# Substitutions in a minibinder against a Bacillota GNAT acetyltransferase domain

Target, an acetyltransferase (GNAT) domain-containing protein: MLFDVDGFYVDLVEYKDLDEIVDVYNSNKNFLMVHLDAYKVDHEWLINDIKDMKEAGFYSCKIIEGPSQKIVGIMDFKLGEETYLSLLMIHDSLKSKGLGNLIFKAFEEYVISQKSKFIKIDVVTNYDKSVFDFWINNGFIRGESIKLSWGEVSLDGISMKKSLN

Starting binder, 70 residues: SSKERELAMLRRELRRLRRQYRDLFRMFRSGGLSDEERAAIQAEIDRVDAESDEVQERFRALFDELGEEF

Structure prediction before any mutation:
């Protein structure tokens, strides 16, 4: 277990988790269309994605609701003085209940304990205004326009950064 | 081994099916389609979806049997 908050906990993904993680991705159709140019993903795609992230030094994580032991979300990040949070995704059935904010605040505390000074994210510019607003409301500051690669897809995005001090 | 070769074949099939799915969705969302064209594309999406589910089940079973991990 990497960290926990209010009966939810975050841990590294395991092979037994693949069905539930595929379901989290596939519950987020707009994310898939915009970021992956895809309608759905499968086990083979996910295995390759996790292997690629691990080789790049990322933590590939599941978000678990303790009482039910269900995977309710996923989170990918690479620790450093400037921690890069590449993905925070909540199962669509659980969106708009403050869970994303709850997990992010606990994650912030966790990376501070790991000696991070900053968190960096990249946001696709033509995706979802509420996602951009979420990060603004969490204290991120808009930075440079960038090109993003997500698998085979190239996208226009904005770098955003938060100081942890 | 023959099981490792089968796993590799299933991986290629799943990658092919994902590309077909993506291409069909691009066509489905494009403007200028007749109702008949839409129905035809939807039918093909459904067929590819069913085939993908079957291949995924075989892939998962064999991946698990071989003790593969990430």
């Amino acid at each position: 277990m990497l960290f926990d908050v209010d009966g939810f906990y975050v841990d590294l993904v395991e092979y037994k988790d693949l069905d539930e993680i595929v379901d989290v991705y596939n519950s987020n159709k707009n994310f898939l269309m915009v970021h992956l140019d895809a309608y759905k993903v499968d086990h083979e795609w996910l295995i390759n994605d996790i292997k690629d992230m691990k080789e790049a030094g990322f933590y590939s994580c599941k978000i678990i609701e303790g009482p039910s032991q269900k995977i309710v979300g996923i989170m990918d990040f690479k620790l450093g003085e400037e921690t890069y949070l590449s993905l925070l995704m909540i199962h669509d059935s659980l969106k708009s209940k403050g869970l994303g904010n709850l997990i992010f605040k606990a994650f912030e505390e966790y990376v501070i304990s790991q000696k991070s000074k900053f968190i960096k994210i990249d946001v696709v510019t033509n995706y979802d205004k509420s996602v951009f607003d979420f990060w603004i409301n969490n204290g991120f500051i808009r930075g440079e326009s960038i090109k993003l690669s997500w698998g085979e897809v190239s996208l226009d995005g904005i770098s955003m950064k938060k100081s942890l001090n | 081994s023959s099981k490792e070769r089968e796993l590799a074949m299933l991986r290629r099939e799943l990658r092919r099916l994902r590309r077909q799915y993506r291409d069909l969705f691009r066509m489905f969302r494009s403007g200028g389609l007749s109702d008949e064209e839409r129905a035809a594309i939807q039918a093909e999406i459904d067929r590819v979806d069913a085939e993908s589910d079957e291949v995924q089940e075989r892939f998962r079973a064999l991946f698990d049997e071989l003790g593969e991990e990430f």

The target site combined an acidic patch (D37, D42, E44), interrupted by Y39 and K40, with a more hydrophobic surface (Y15, L18, I47, I50) bordered by H43 and D19. Binder helix 1 faced the acidic patch, while helix 2 and the terminal loop ran from target K40 across the hydrophobic surface.

All structures and outcomes were computed, and none was tested experimentally. Each variant was compared with the parent sequence, meaning the best design at that point, and substitutions were carried forward only where stated.

## 1. R15F/R26N

In helix 1, binder R15 and R26 formed salt bridges with target E44 and D37, respectively. Variant R15F/R26N was predicted to behave much like the parent sequence. Neither new residue held a steady contact, but binder R22 switched its salt bridge from target E152 to D37, which may have offset the losses.

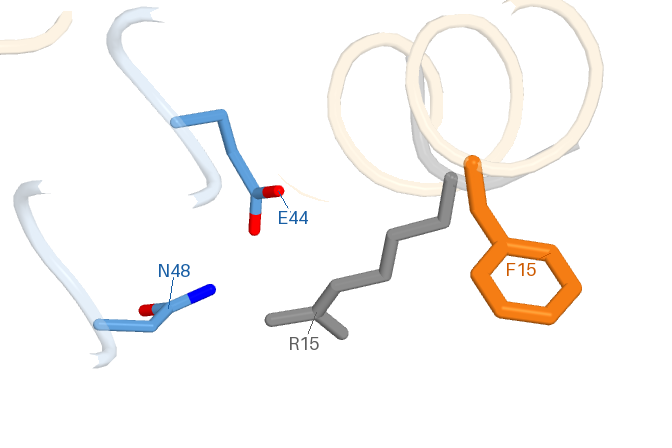
R15F near target E44 and N48, with the old side chain in gray, the new one in orange and target residues in blue. Throughout, dashed lines are the polar contacts of just the one model drawn; the text counts only contacts that most of the models share.

## 2. D49Y/S52D

In helix 2, binder D49 paired with target K40, and S52 grazed target D42. The D49Y/S52D variant was modelled as engaging the target far less strongly than the parent sequence did. It could not be placed reliably. Loss of the salt bridge, added bulk or repulsion between the new aspartate and target D42 could each have contributed.

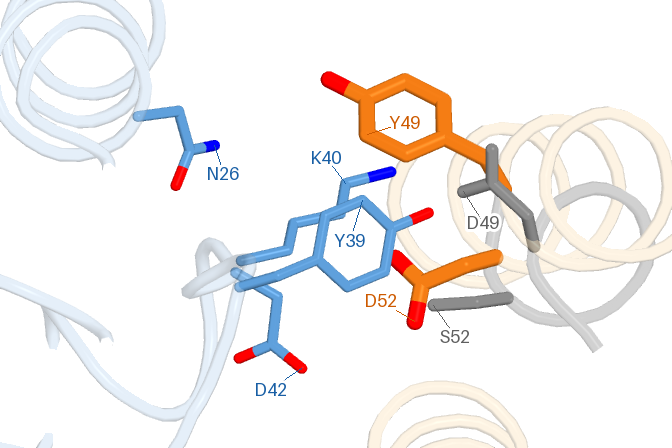
D49Y/S52D with target N26, Y39, K40 and D42.

## 3. L14F/F70W

Binder L14 in helix 1 lay against target E44, and the terminal F70 against target E14, Y15, L18, I50 and K51. The binder bearing L14F/F70W was computed to bind about as tightly as the parent sequence. F14 also reached target D42, W70 exchanged target K51 for V13 and I47, and binder R15 lost its salt bridge. Both positions appeared to have room for larger hydrophobic groups.

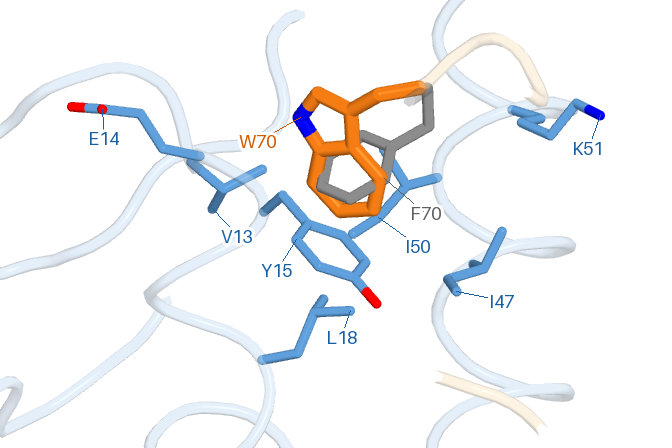
F70W with target V13, E14, Y15, L18, I47, I50 and K51.

## 4. R11A/D64E

Binder R11 in helix 1 rested on target E44, and D64 in helix 2 on target Y15. R11A/D64E was expected to strengthen the complex, and this variant became the parent sequence. Both new residues kept the same partners, while binder R22 lost its salt bridge to target E152. The contacts did not explain the gain, although alanine and glutamate both favor helices.

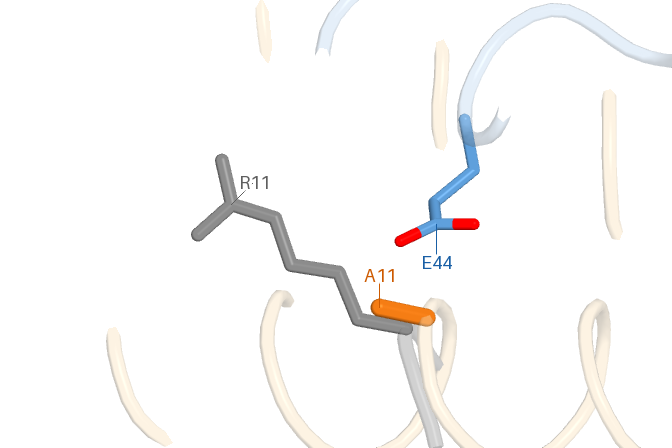
R11A beside target E44.

## 5. R60F/E68Q

Binder R60 in helix 2 formed a salt bridge with target D19, leaned on H43 and made a backbone hydrogen bond to Y15. Binder E68, in the loop, brushed target K51. Variant R60F/E68Q behaved in the prediction as a compromised binder. F60 touched target L18, D19 and H43 without either polar bond, and Q68 skimmed target Y15. Removing the charge partner of target D19 was a plausible cause, though not isolated.

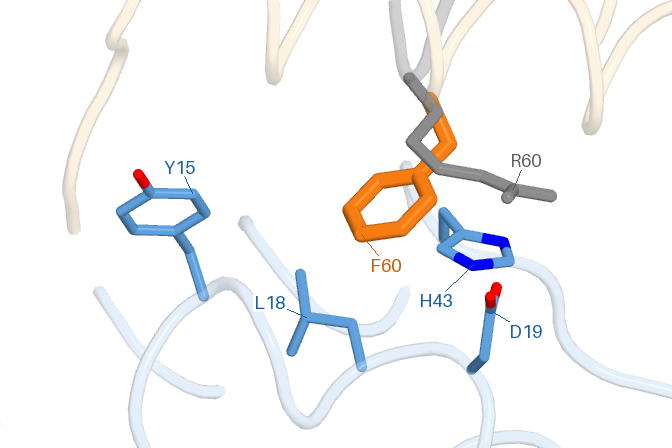
R60F with target Y15, L18, D19 and H43.

## 6. L14K

Binder L14 now contacted target D42 and E44. The L14K variant was predicted to engage the target far less strongly than the parent sequence did. No dependable bound arrangement emerged, despite the nearby acids. The position probably needed nonpolar packing more than a complementary charge.

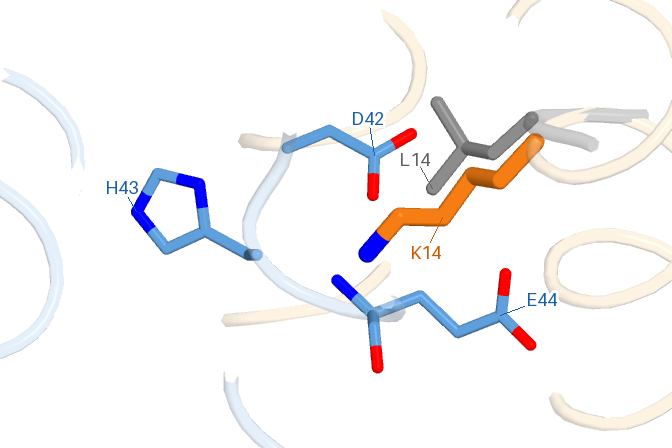
L14K near target D42, H43 and E44.

## 7. R18V

Binder R18 in helix 1 formed salt bridges with target D42 and E44 and lay against W45. The binder bearing R18V was modelled as binding far less tightly than the parent sequence. Its position on the target was uncertain. A short, uncharged valine presumably could neither bridge the acids nor reach the tryptophan.

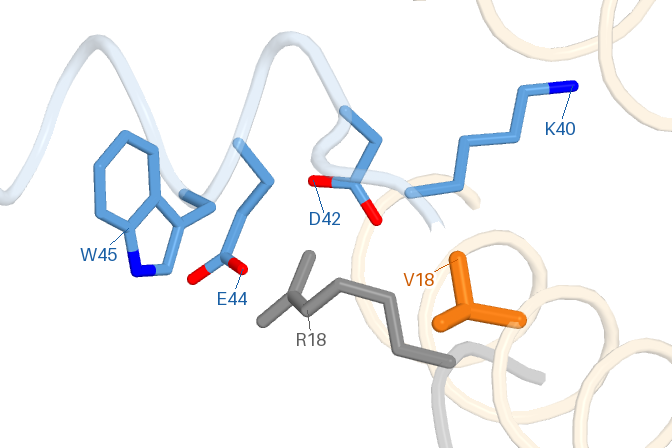
R18V with target K40, D42, E44 and W45.

## 8. F59G

Binder F59 in helix 2 sat against target H43, E44 and I47. F59G was expected to weaken the complex severely. No reliable structure of the complex resulted. Glycine removed the whole side chain, probably leaving a central gap and perhaps loosening the helix.

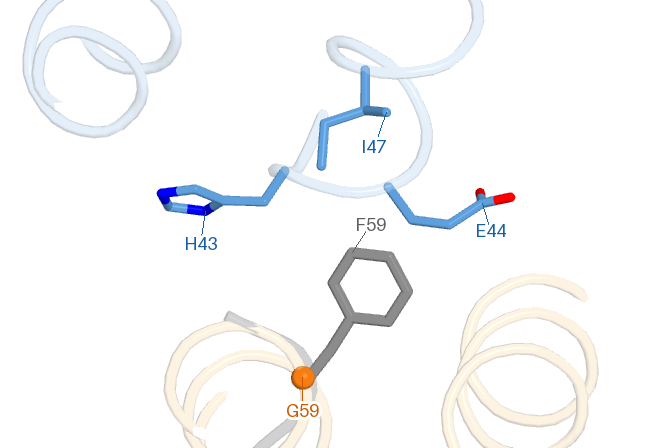
F59G, laid onto the earlier design's pose, with target H43, E44 and I47.

## 9. F25D

Binder F25 in helix 1 leaned against target Y39. Variant F25D was computed to be a severely compromised binder. It had no well-defined binding mode. Aspartate probably suited the tyrosine ring poorly and brought negative charge toward an already acidic site.

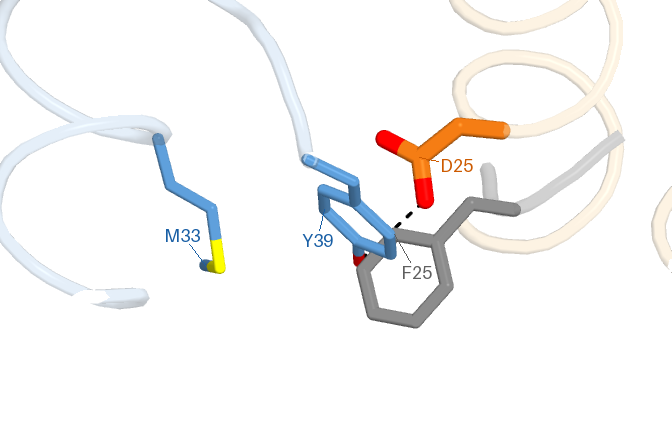
F25D near target M33 and Y39.

## 10. A11L

Binder A11 touched target E44. The A11L variant was predicted to engage the target much less strongly than the parent sequence did. Its contacts could not be assigned. Size alone was an unlikely cause, since arginine had fitted here, but a branched, nonpolar group may have crowded the glutamate where a flexible, charged one did not.

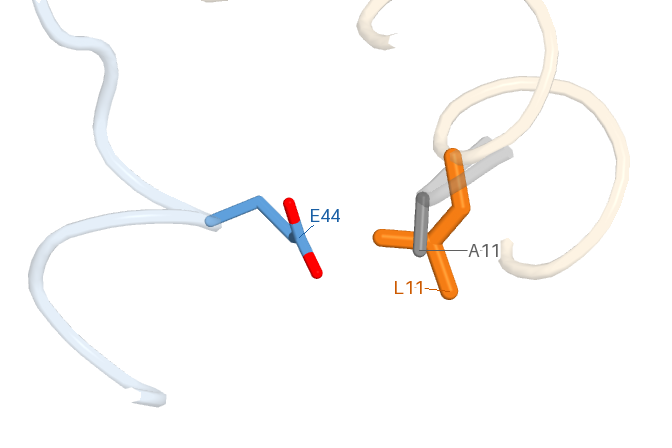
A11L beside target E44.

## 11. F59L

The ring of binder F59 covered target H43, E44 and I47. The binder bearing F59L was computed to bind far less tightly than the parent sequence. It too lacked a trustworthy placement. Together with F59G, this suggested that hydrophobicity was insufficient and that the ring's size or flat shape mattered.

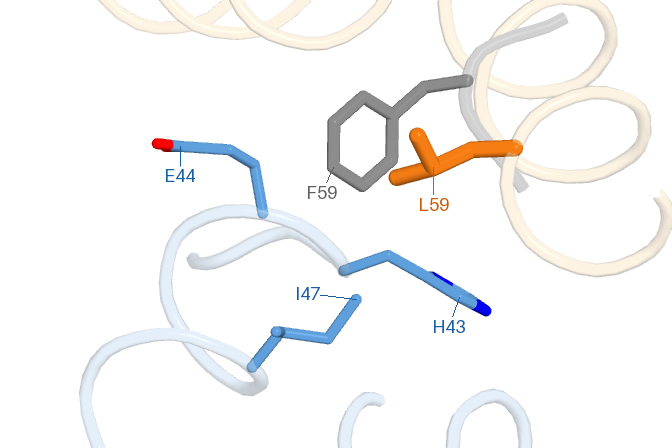
F59L with target H43, E44 and I47.

## 12. R22K/F63M

Binder R22 in helix 1 paired with target D37, and F63 in helix 2 rested on target Y15 and I47. R22K/F63M was expected to weaken the complex. Both replacements kept those partners, but binder R60 and E64 lost contact with target Y15 as binder E68 gained it, and F70 exchanged target K51 for I47. Altered packing around target Y15 may have been responsible, although neither substitution was tested alone.

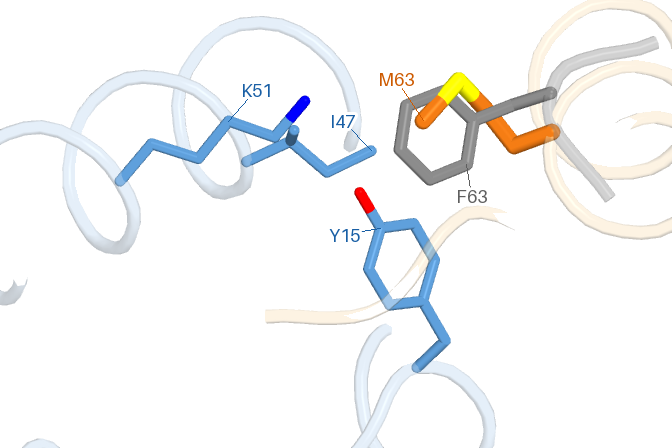
F63M with target Y15, I47 and K51.

## 13. L14I/F70N

Binder L14 touched target D42 and E44, while F70 covered the surface around target Y15, L18 and I50 and made a backbone hydrogen bond to K54. Variant L14I/F70N behaved as a weaker binder in the prediction. I14 retained only target E44, N70 made no lasting contact, and binder D53 lost its salt bridge to target K40. Release of the terminal hydrophobic anchor was a likely cause, but L14I may have contributed.

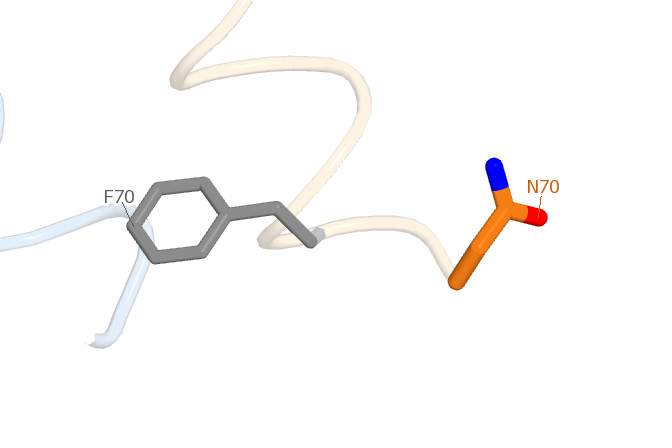
F70N, with the old binder laid onto the new pose and no target residue near enough to draw.

## 14. D53G

Binder D53 in helix 2 formed a salt bridge with target K40. The D53G variant was modelled as engaging the target about as strongly as the parent sequence did. G53 made no persistent contact. The bridge seemed dispensable, perhaps because binder D49 still paired with the same lysine.

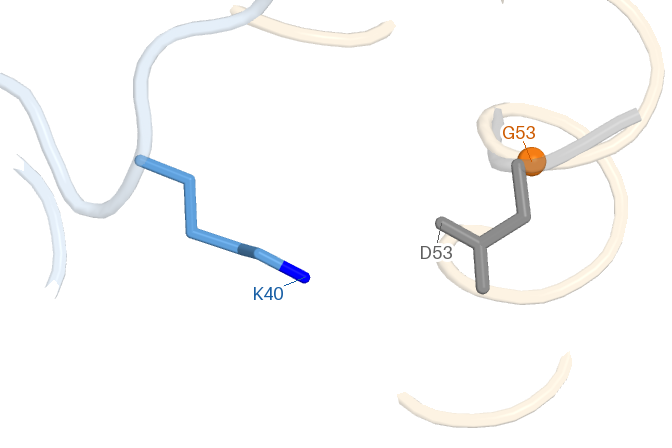
D53G beside target K40.

## 15. F25L

Binder F25 lay on target Y39. The binder bearing F25L was predicted to bind about as tightly as the parent sequence. L25 preserved that contact. Set beside F25D, this suggested a need for a hydrophobic side chain, though not necessarily an aromatic one.

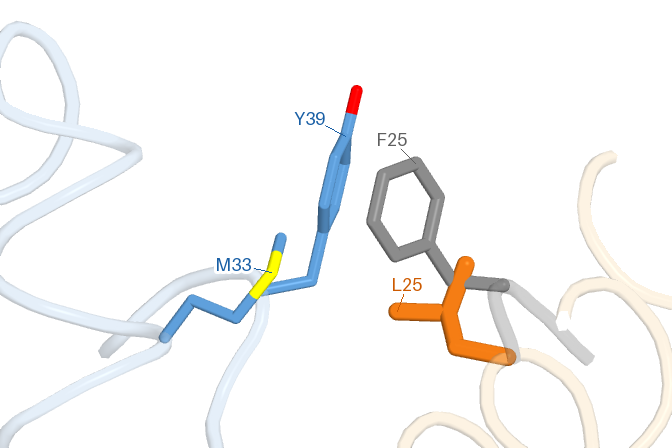
F25L near target M33 and Y39.

## 16. S52H

Binder S52 had no stable contact with the target. S52H was expected to strengthen the complex and was carried forward. H52 lay against target K40 and D42 and hydrogen-bonded to D42, while binder Q56 lost a hydrogen bond to target H43. Histidine apparently spanned a gap that serine could not, without adding negative charge as aspartate had.

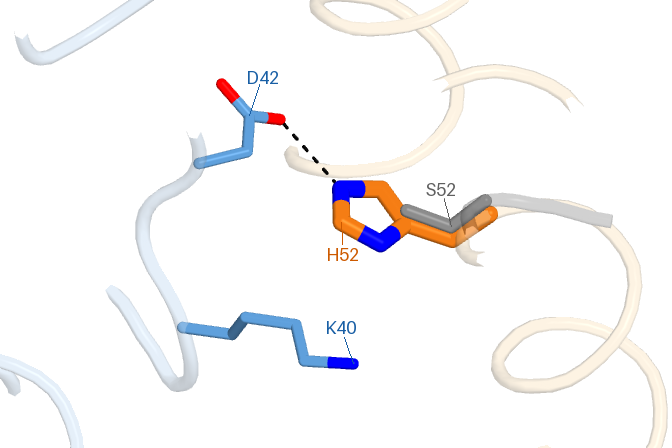
S52H with target K40 and D42.

## 17. L14F/F70P

Binder L14 contacted target D42 and E44, and F70 occupied the surface around target Y15, L18 and I50. Variant L14F/F70P was computed to be a far poorer binder than the parent sequence. Its bound geometry was unresolved. Because L14F had been tolerated alongside F70W, loss of the terminal aromatic ring was the likelier, though unproven, cause.

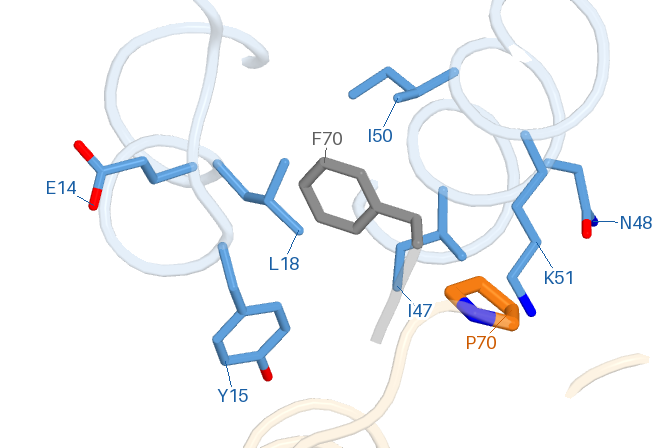
F70P, laid onto the earlier design's pose, with target E14, Y15, L18, I47, N48, I50 and K51.

## 18. R60K

Binder R60 paired with target D19, touched H43 and made a backbone hydrogen bond to Y15. The R60K variant was predicted to engage the target more strongly and became the parent sequence. K60 kept the contacts with target D19 and H43 but not the hydrogen bond. Retaining the positive charge probably distinguished lysine from phenylalanine, but the contacts did not explain its advantage over arginine.

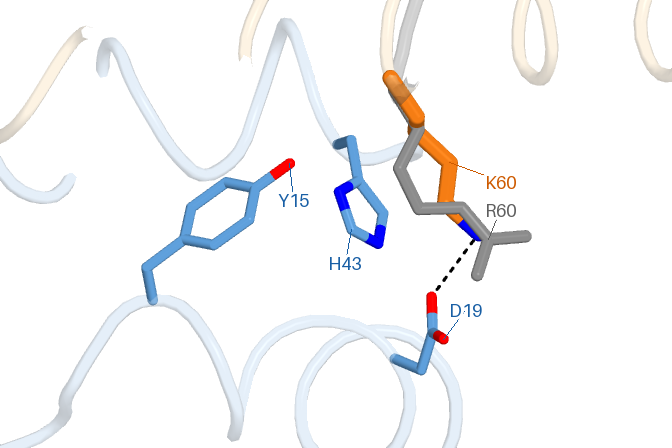
R60K with target Y15, D19 and H43.

## 19. Y21L

Binder Y21 in helix 1 rested against target Y39 and K40. The binder bearing Y21L was modelled as binding more tightly than the parent sequence, and the substitution was kept. L21 retained both partners. In addition, binder R29 reached target M33, binder I45 met target Y39, and binder H52 hydrogen-bonded to target K40. The smaller side chain may have let both helices settle closer to this target loop.

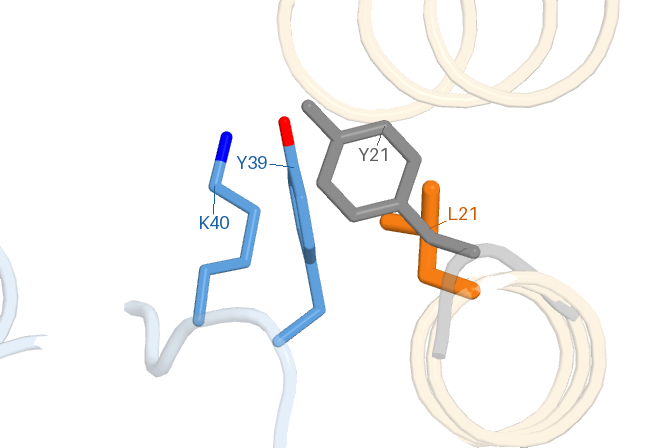
Y21L with target Y39 and K40.

## Final design and preferences of the target

The best design carried R11A/Y21L/S52H/R60K/D64E. It was predicted to be a far better binder than the starting design, with a confidently modelled interface.

Final sequence: SSKERELAMLARELRRLRRQLRDLFRMFRSGGLSDEERAAIQAEIDRVDAEHDEVQERFKALFEELGEEF

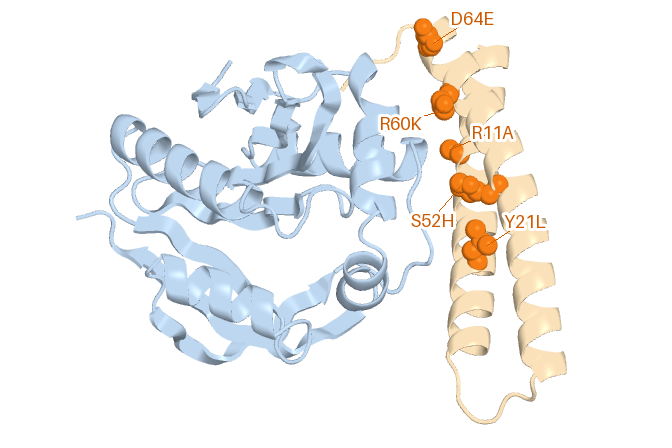
The final complex, with the target in pale blue, the binder in pale orange and side chains that differ from the start as orange spheres.

At the acidic patch, the predictions favored binder R18 bridging target D42 and E44, with a hydrophobic residue at position 14 and histidine at 52 bonding to target K40 and D42. Against target Y39, they favored leucine at binder position 21 and phenylalanine or leucine at 25. Alanine at 11 and glutamate at 64 were supported only as a pair.

On the hydrophobic surface, the predictions favored binder F59 against target H43, E44 and I47, with lysine at 60 facing target D19. Paired substitutions also suggested keeping aromatic rings at binder positions 63 and 70 and aspartate at 49. The salt bridges of binder R15, R26 and D53 appeared dispensable.

The changes most clearly disfavored in the binder were lysine at 14, aspartate at 25, leucine at 11, valine at 18 and smaller side chains at 59. Overall, the predictions favored close hydrophobic packing supported by a few well-placed charges and hydrogen bonds.